Client: The target is a GIY-YIG nuclease family protein from Candidatus Coatesbacteria: MLSKTLFNMTPPIINYYTDPDEFTDALKGKRGFYILLVEVSKNAEIRYMKGEMSVNSGFYIYIGSAMATLSGRVSRYIRGPENIHWHIDRLLLYSKVNKIVAVPSDRRLECRVAQFIGGILGWSSGVAGFGSTDCGCPSHLFFISNKGLIEKLLKEEIWRGIDYFPEEIFCLSY

The starting nanobody is: QVQLVESGGGLVQVGGSLRLSCVVSGSTFSLQNVGWYRQAPGKRREMVADIYASGFTDYAGSVKGRFTISRDNAKKTSYLQMNNVKPEDTGVYYCRLGIFPSYWGQGTQVTVSS

The predicted pose of the binder on its target:
Amino acid sequence: MLSKTLFNMTPPIINYYTDPDEFTDALKGKRGFYILLVEVSKNAEIRYMKGEMSVNSGFYIYIGSAMATLSGRVSRYIRGPENIHWHIDRLLLYSKVNKIVAVPSDRRLECRVAQFIGGILGWSSGVAGFGSTDCGCPSHLFFISNKGLIEKLLKEEIWRGIDYFPEEIFCLSY
Amino acid sequence: QVQLVESGGGLVQVGGSLRLSCVVSGSTFSLQNVGWYRQAPGKRREMVADIYASGFTDYAGSVKGRFTISRDNAKKTSYLQMNNVKPEDTGVYYCRLGIFPSYWGQGTQVTVSS
Repeated sequence: MLSKTLFNMTPPIINYYTDPDEFTDALKGKRGFYILLVEVSKNAEIRYMKGEMSVNSGFYIYIGSAMATLSGRVSRYIRGPENIHWHIDRLLLYSKVNKIVAVPSDRRLECRVAQFIGGILGWSSGVAGFGSTDCGCPSHLFFISNKGLIEKLLKEEIWRGIDYFPEEIFCLSY
Repeated sequence: QVQLVESGGGLVQVGGSLRLSCVVSGSTFSLQNVGWYRQAPGKRREMVADIYASGFTDYAGSVKGRFTISRDNAKKTSYLQMNNVKPEDTGVYYCRLGIFPSYWGQGTQVTVSS
């Protein structure tokens, strides 16, 4: 029943990488959104627009957009921030990126993903206003207790929640 | 003045069962996530289970299939049902409410004996 499977709800093939160059090469010519697993090693104070906030140590999920190129955007997280442009750049001064998940899409899905994550985890898990000053989302940065939660979401929940089923996604783990 | 009180800890035989409770006051409990953590002597506090305001649950690999987290929003209470306990489950169990900020209880001791 091949035509019935064209309405498929199957999770994507996950391509796993440990080599940043192979990961970046696989993303060449692609655009979409990405998810970072960020580890904050110590409680930190982050200057945030016209204020500051405390960020507890632990693991976080950050959702970002790369509608120009995925490879260009994710490469700055692989090498570390050299220039401070976004909220995430400021956070990375106090943290490490443990995992990058890149999702090809011609649709702008980053806010839909953030809305789904906020619905699952609750907006109280989100760092208010982080990464979302130009959109209506309360936050694009969410605390998680279990770093394995990102893998569970990718395999089970997220695709139906955002009504988008890519054929494949790309995951870099350090 | 958010307060969390854990109870239900004690001595339990290997393979046995125990139910922990975390009663919360001073918050809008139904809107907040609840986590259970444990700490053995000389070790870091580790995540055991989460239940999100949505009802979504998540577990550490070491307890998946043996422990069940739940919540009763009317009673502002979370439960951790511990089944088929093992010696490595020994420790002080803490509940956590919320993230920004987080509130913690004082903990309840669980000791698994053979």

Consultant: All structures and binding outcomes here are computed, and none has been tested experimentally.

Client: Numbering each chain sequentially, what does T28N+I99R do in the nanobody?

Consultant: It is predicted to impair binding, so the starting design remains the reference. T28 in CDR1 has no lasting contact, while I99 in CDR3 rests against target S125 and F143 and hydrogen-bonds through its backbone to target N56. The variant cannot be placed reliably. Losing a hydrophobic partner for F143 is a plausible cause, though neither mutation is tested alone.

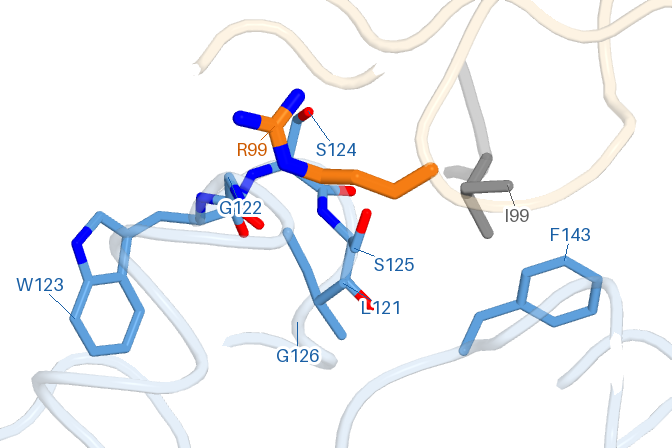
I99R overlaid on the reference pose near target S125 and F143, with the old side chain gray, the new one orange and target residues blue. Dashes in these pictures mark polar contacts in a single prediction; some don't hold up in repeat predictions, and the text doesn't count them.

Client: What about F100W in CDR3?

Consultant: It scores below the reference. F100 nestles among target Y60, S125, G126, V127 and F143, and with tryptophan no dependable binding mode emerges. Both side chains are aromatic, so the larger ring probably fits this site less well.

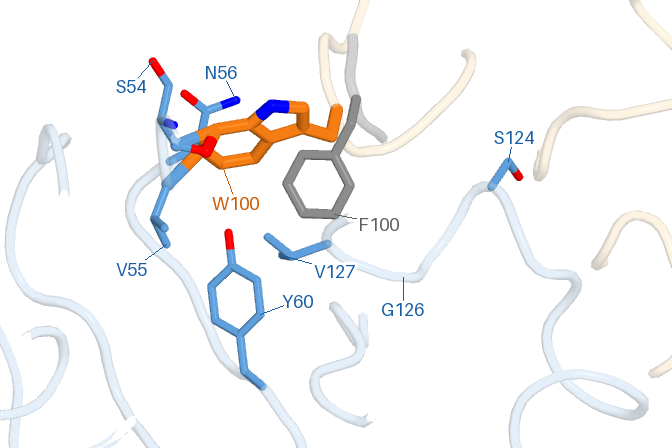
F100W beside target Y60, G126 and V127.

Client: And Y59F in CDR2?

Consultant: Predicted binding is essentially unchanged, and the reference keeps Y59. Either ring only grazes target N146, which suggests that the hydroxyl contributes little in this design.

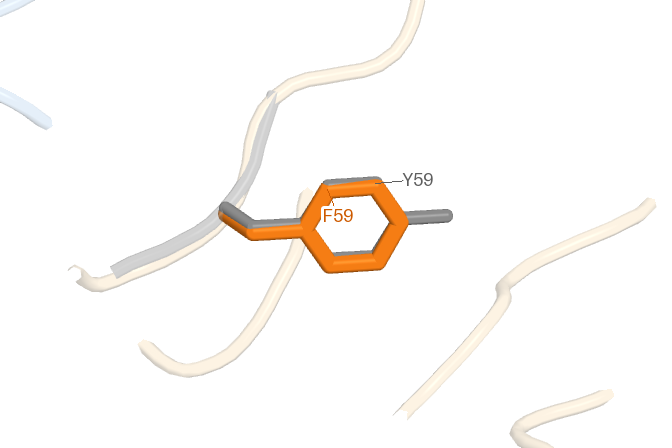
Y59F, with no target residue near enough to draw.

Client: How does F56L fare in the same loop?

Consultant: It is predicted to improve binding and becomes the reference. F56 lies against target I120, L149, K152 and E157, whereas the smaller leucine keeps only L149. Nearby, binder Y52 gains contact with L149, and the backbones of binder A53 and S54 form hydrogen bonds with that of target I120.

There are losses too: binder N33's bond to the target L121 backbone, binder Y37's bond to target S145, and binder M47's contact with target N146. Less bulk may let CDR2 settle against the target backbone, outweighing these.

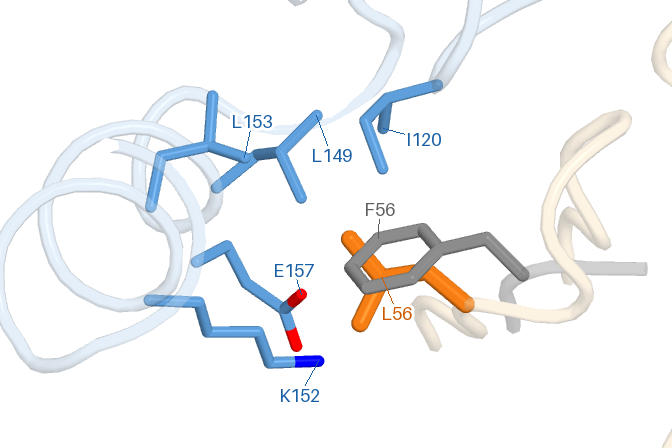
F56L among target I120, L149, K152 and E157.

Client: What happens with S54I?

Consultant: It is expected to hurt badly. Besides its backbone-to-backbone bond, binder S54 in CDR2 touches target I120 and offers its hydroxyl to that residue's backbone. The variant has no trustworthy placement. Isoleucine lacks the hydroxyl and adds branched bulk, either of which could spoil such a close approach.

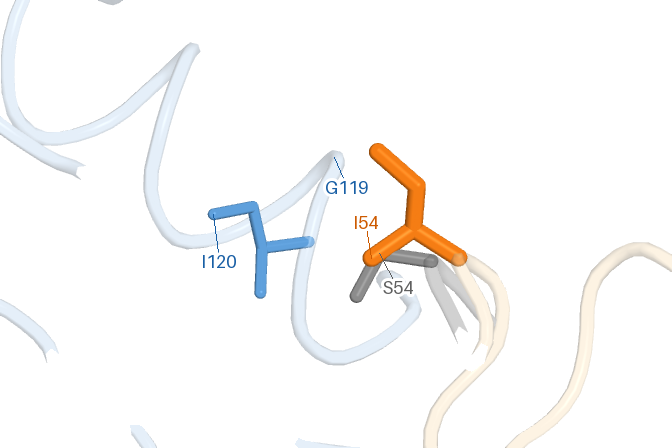
S54I next to target G119 and I120.

Client: What does the round with L31H+S54N show?

Consultant: That variant is predicted to bind far more weakly, with its position left uncertain. L31 in CDR1 merely brushes target G122 and W123, so suspicion falls on disturbing binder S54's bonds to target I120. Asparagine is polar but may be too long, although the histidine could share the blame.

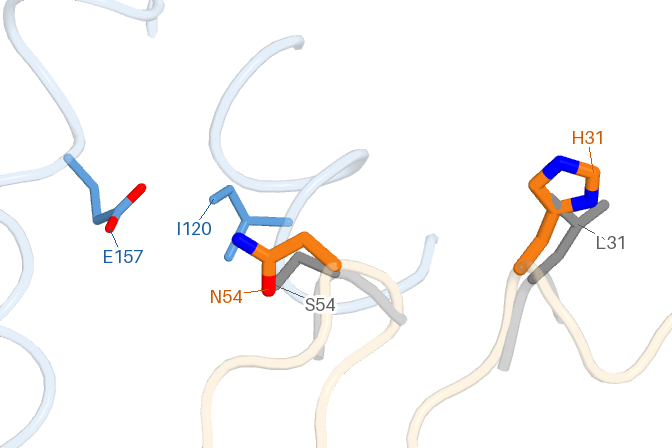
S54N and L31H, with target I120 and E157.

Client: How about N33R+Y52F?

Consultant: The pair is predicted to stabilize the complex greatly, and both mutations join F56L in the reference. N33 in CDR1 hydrogen-bonds to target S125. Arginine keeps that bond, adds others to target S145 and the F143 backbone, and lies against F143. Its length and multiple donor groups seem suited to bridging these residues.

In CDR2, F52 retains tyrosine's contacts with target L121 and L149, hydrophobic partners that need no hydroxyl. Binder M47 regains target N146, while binder L56 loses L149 and binder F100 loses a contact with target S124. The new bonds point toward arginine, but the round cannot apportion the credit.

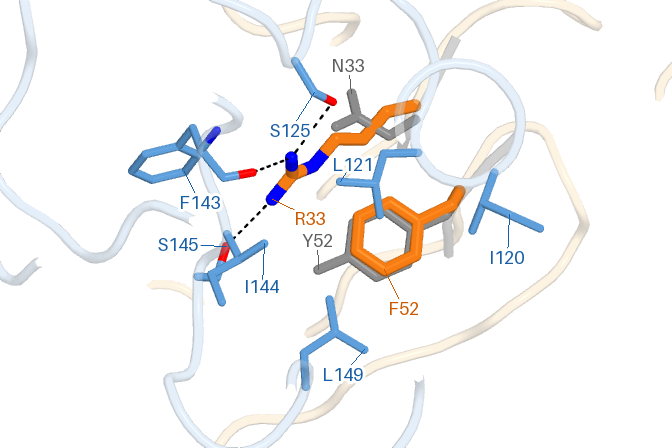
N33R and Y52F with target L121, S125, F143, S145 and L149.

Client: What follows from R33F+I99S?

Consultant: It scores far below the reference. Phenylalanine cannot supply R33's hydrogen bonds to target S125, S145 and F143. Binder I99, whose backbone now bonds to target S124, gives up the hydrophobic side chain that meets S125 and F143. Either loss could matter, and there is no reliable structure to distinguish them.

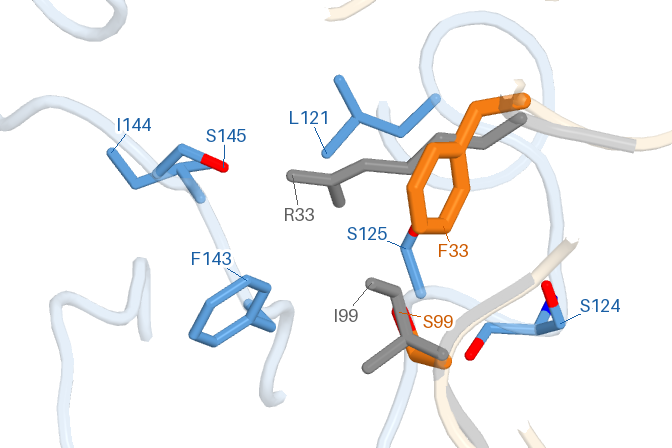
R33F and I99S overlaid on the reference pose near target S124, S125, F143 and S145.

Client: And F52L+P101S?

Consultant: This is predicted to destabilize the complex severely, leaving the new contacts unresolved. Binder F52 covers target L121 and L149, and leucine may not replace its broad ring. P101 has no persistent target contact, but its rigidity could help shape CDR3 beside F100, so either mutation may be responsible.

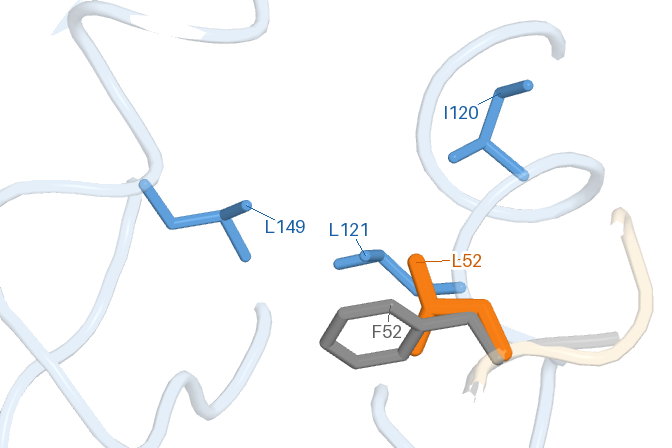
F52L overlaid on the reference pose beside target I120, L121 and L149.

Client: What is the prediction for D50H+S54W?

Consultant: The variant is predicted to bind much more weakly. In CDR2, D50 hydrogen-bonds to target S145, and S54 to the backbone of target I120. No credible arrangement is found with rings replacing these short polar groups. Crowding and lost bonds are both reasonable guesses.

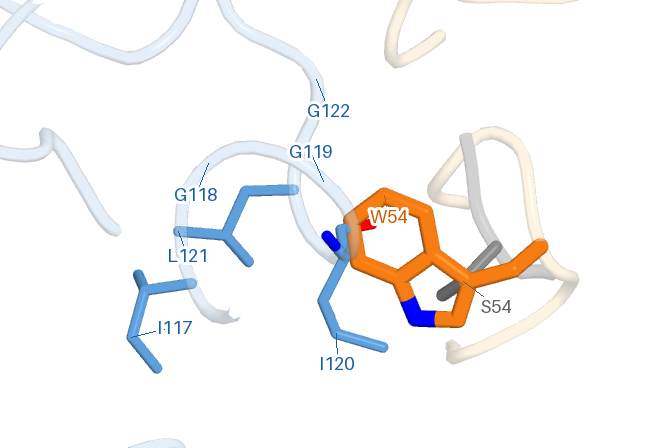
S54W overlaid on the reference pose near target G119, I120 and L121.

Client: How does A53P do?

Consultant: It is expected to help and is carried into the reference. A53 in CDR2 only skims target G119 through G122, while proline sits against L121 and G122. Binder S54 loses its backbone-to-backbone bond with target I120 but keeps its side-chain bond. The ring's added contact, perhaps with a stiffer loop, appears to repay that loss.

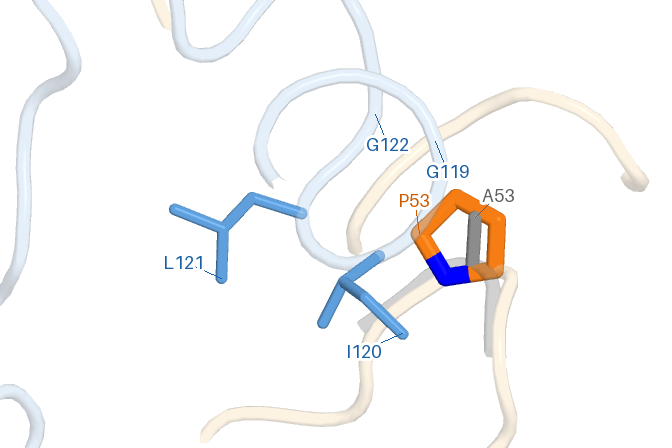
A53P alongside target G119, I120, L121 and G122.

Client: What about G98E in CDR3?

Consultant: It is predicted to impair binding, so glycine stays. G98 hardly reaches target S124, whereas glutamate presses against it and forms a hydrogen bond. These gains do not explain the result. Partly burying a charge or losing glycine's backbone freedom might cost more than they provide.

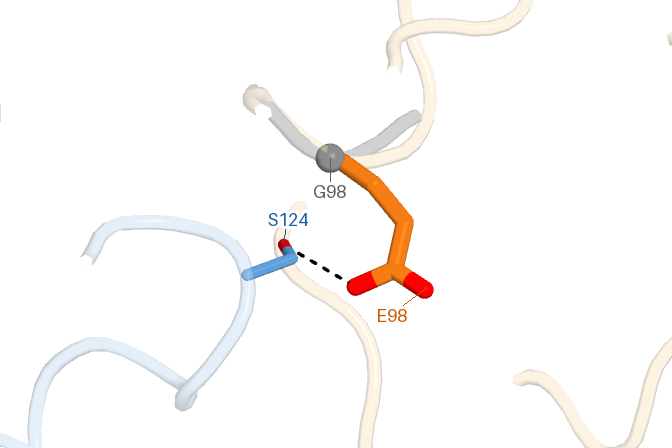
G98E beside target S124.

Client: Where does S54I+F100V land?

Consultant: It scores far below the reference, with no convincing placement. Binder S54 loses the hydroxyl that bonds to target I120. Binder F100 spans the patch around target Y60, V127 and F143, with a backbone bond to target S124, and valine may be too small to fill that space. Since S54I alone is very damaging in an earlier round, valine's share is unknown.

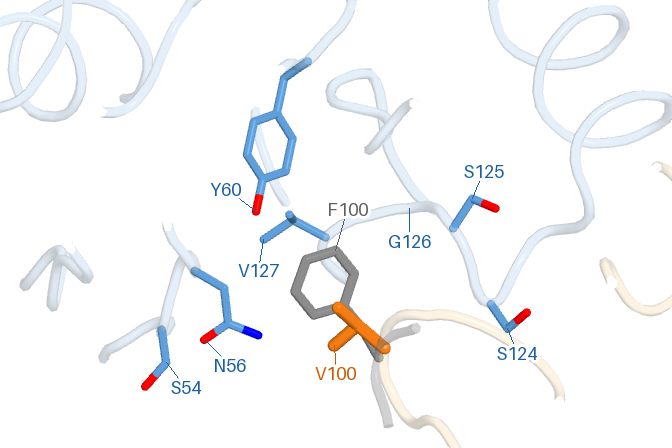
F100V near target Y60, S124, S125, G126 and V127.

Client: And R33Y+D50Y?

Consultant: Together they are expected to hurt greatly. Binder R33 and D50 both hydrogen-bond to target S145, and R33 also reaches target S125 and the F143 backbone. The tyrosines' contacts cannot be assigned with confidence, but their bulky rings probably cannot reproduce that network, despite carrying hydroxyls.

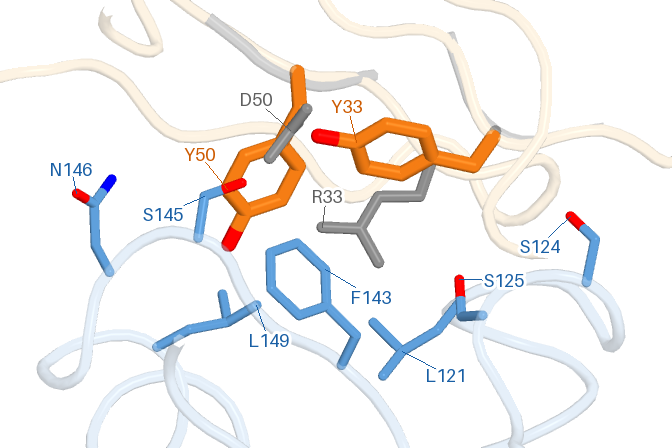
R33Y and D50Y overlaid on the reference pose near target S125, F143 and S145.

Client: What does L31V change?

Consultant: It scores about level with the reference and is not adopted. Both side chains make only glancing contact with target G122, consistent with a peripheral position. Binder L56 loses a contact it has by now with target K152, at no evident cost.

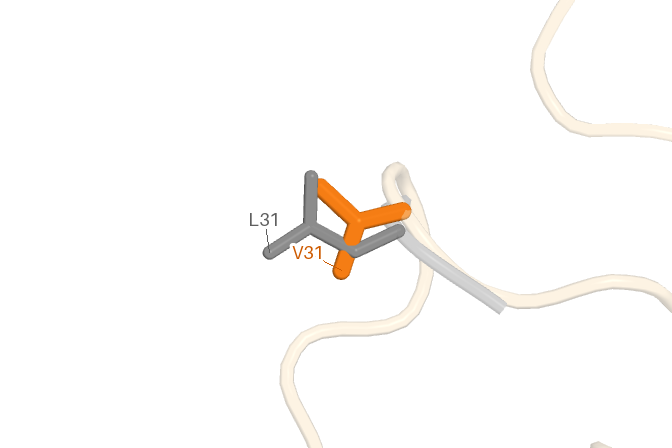
L31V, with no target residue close enough to show.

Client: Which design is best overall?

Consultant: The one carrying N33R+Y52F+A53P+F56L, which is predicted to bind far more tightly than the start and has a confidently modelled interface. Its sequence is: QVQLVESGGGLVQVGGSLRLSCVVSGSTFSLQRVGWYRQAPGKRREMVADIFPSGLTDYAGSVKGRFTISRDNAKKTSYLQMNNVKPEDTGVYYCRLGIFPSYWGQGTQVTVSS

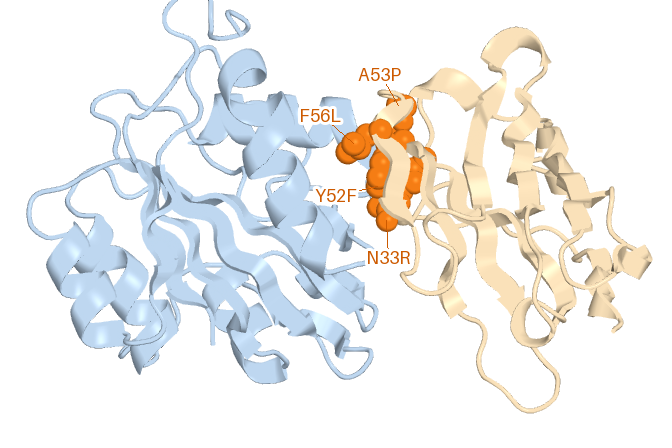
The whole final complex, with the target pale blue, the binder pale orange and the side chains changed from the start as orange spheres.

Client: So what does this target want from a binder?

Consultant: The predictions favor a polar network flanked by closely fitted hydrophobic groups. Binder R33 and D50 provide a long donor and a short acceptor around target S145, with R33 also bridging to target S125 and F143. Binder Q32 adds a bond to target S124, and binder D58 one to target N146.

In CDR2, they favor phenylalanine at 52 against target L121 and L149, proline at 53 against target L121 and G122, a small serine at 54 for the target I120 backbone, and leucine over phenylalanine at 56. In CDR3, they favor glycine at 98, hydrophobic isoleucine at 99 by target F143, and phenylalanine at 100 by target Y60 and V127.

The single mutations to avoid are S54I, G98E and F100W. Paired mutations also argue, less directly, against other larger residues at binder position 54 and aromatic rings at 33 or 50. Conservative swaps at binder positions 31 and 59 look neutral. Overall, predicted binding seems to depend more on how well a side chain fits than on how much of the target it touches.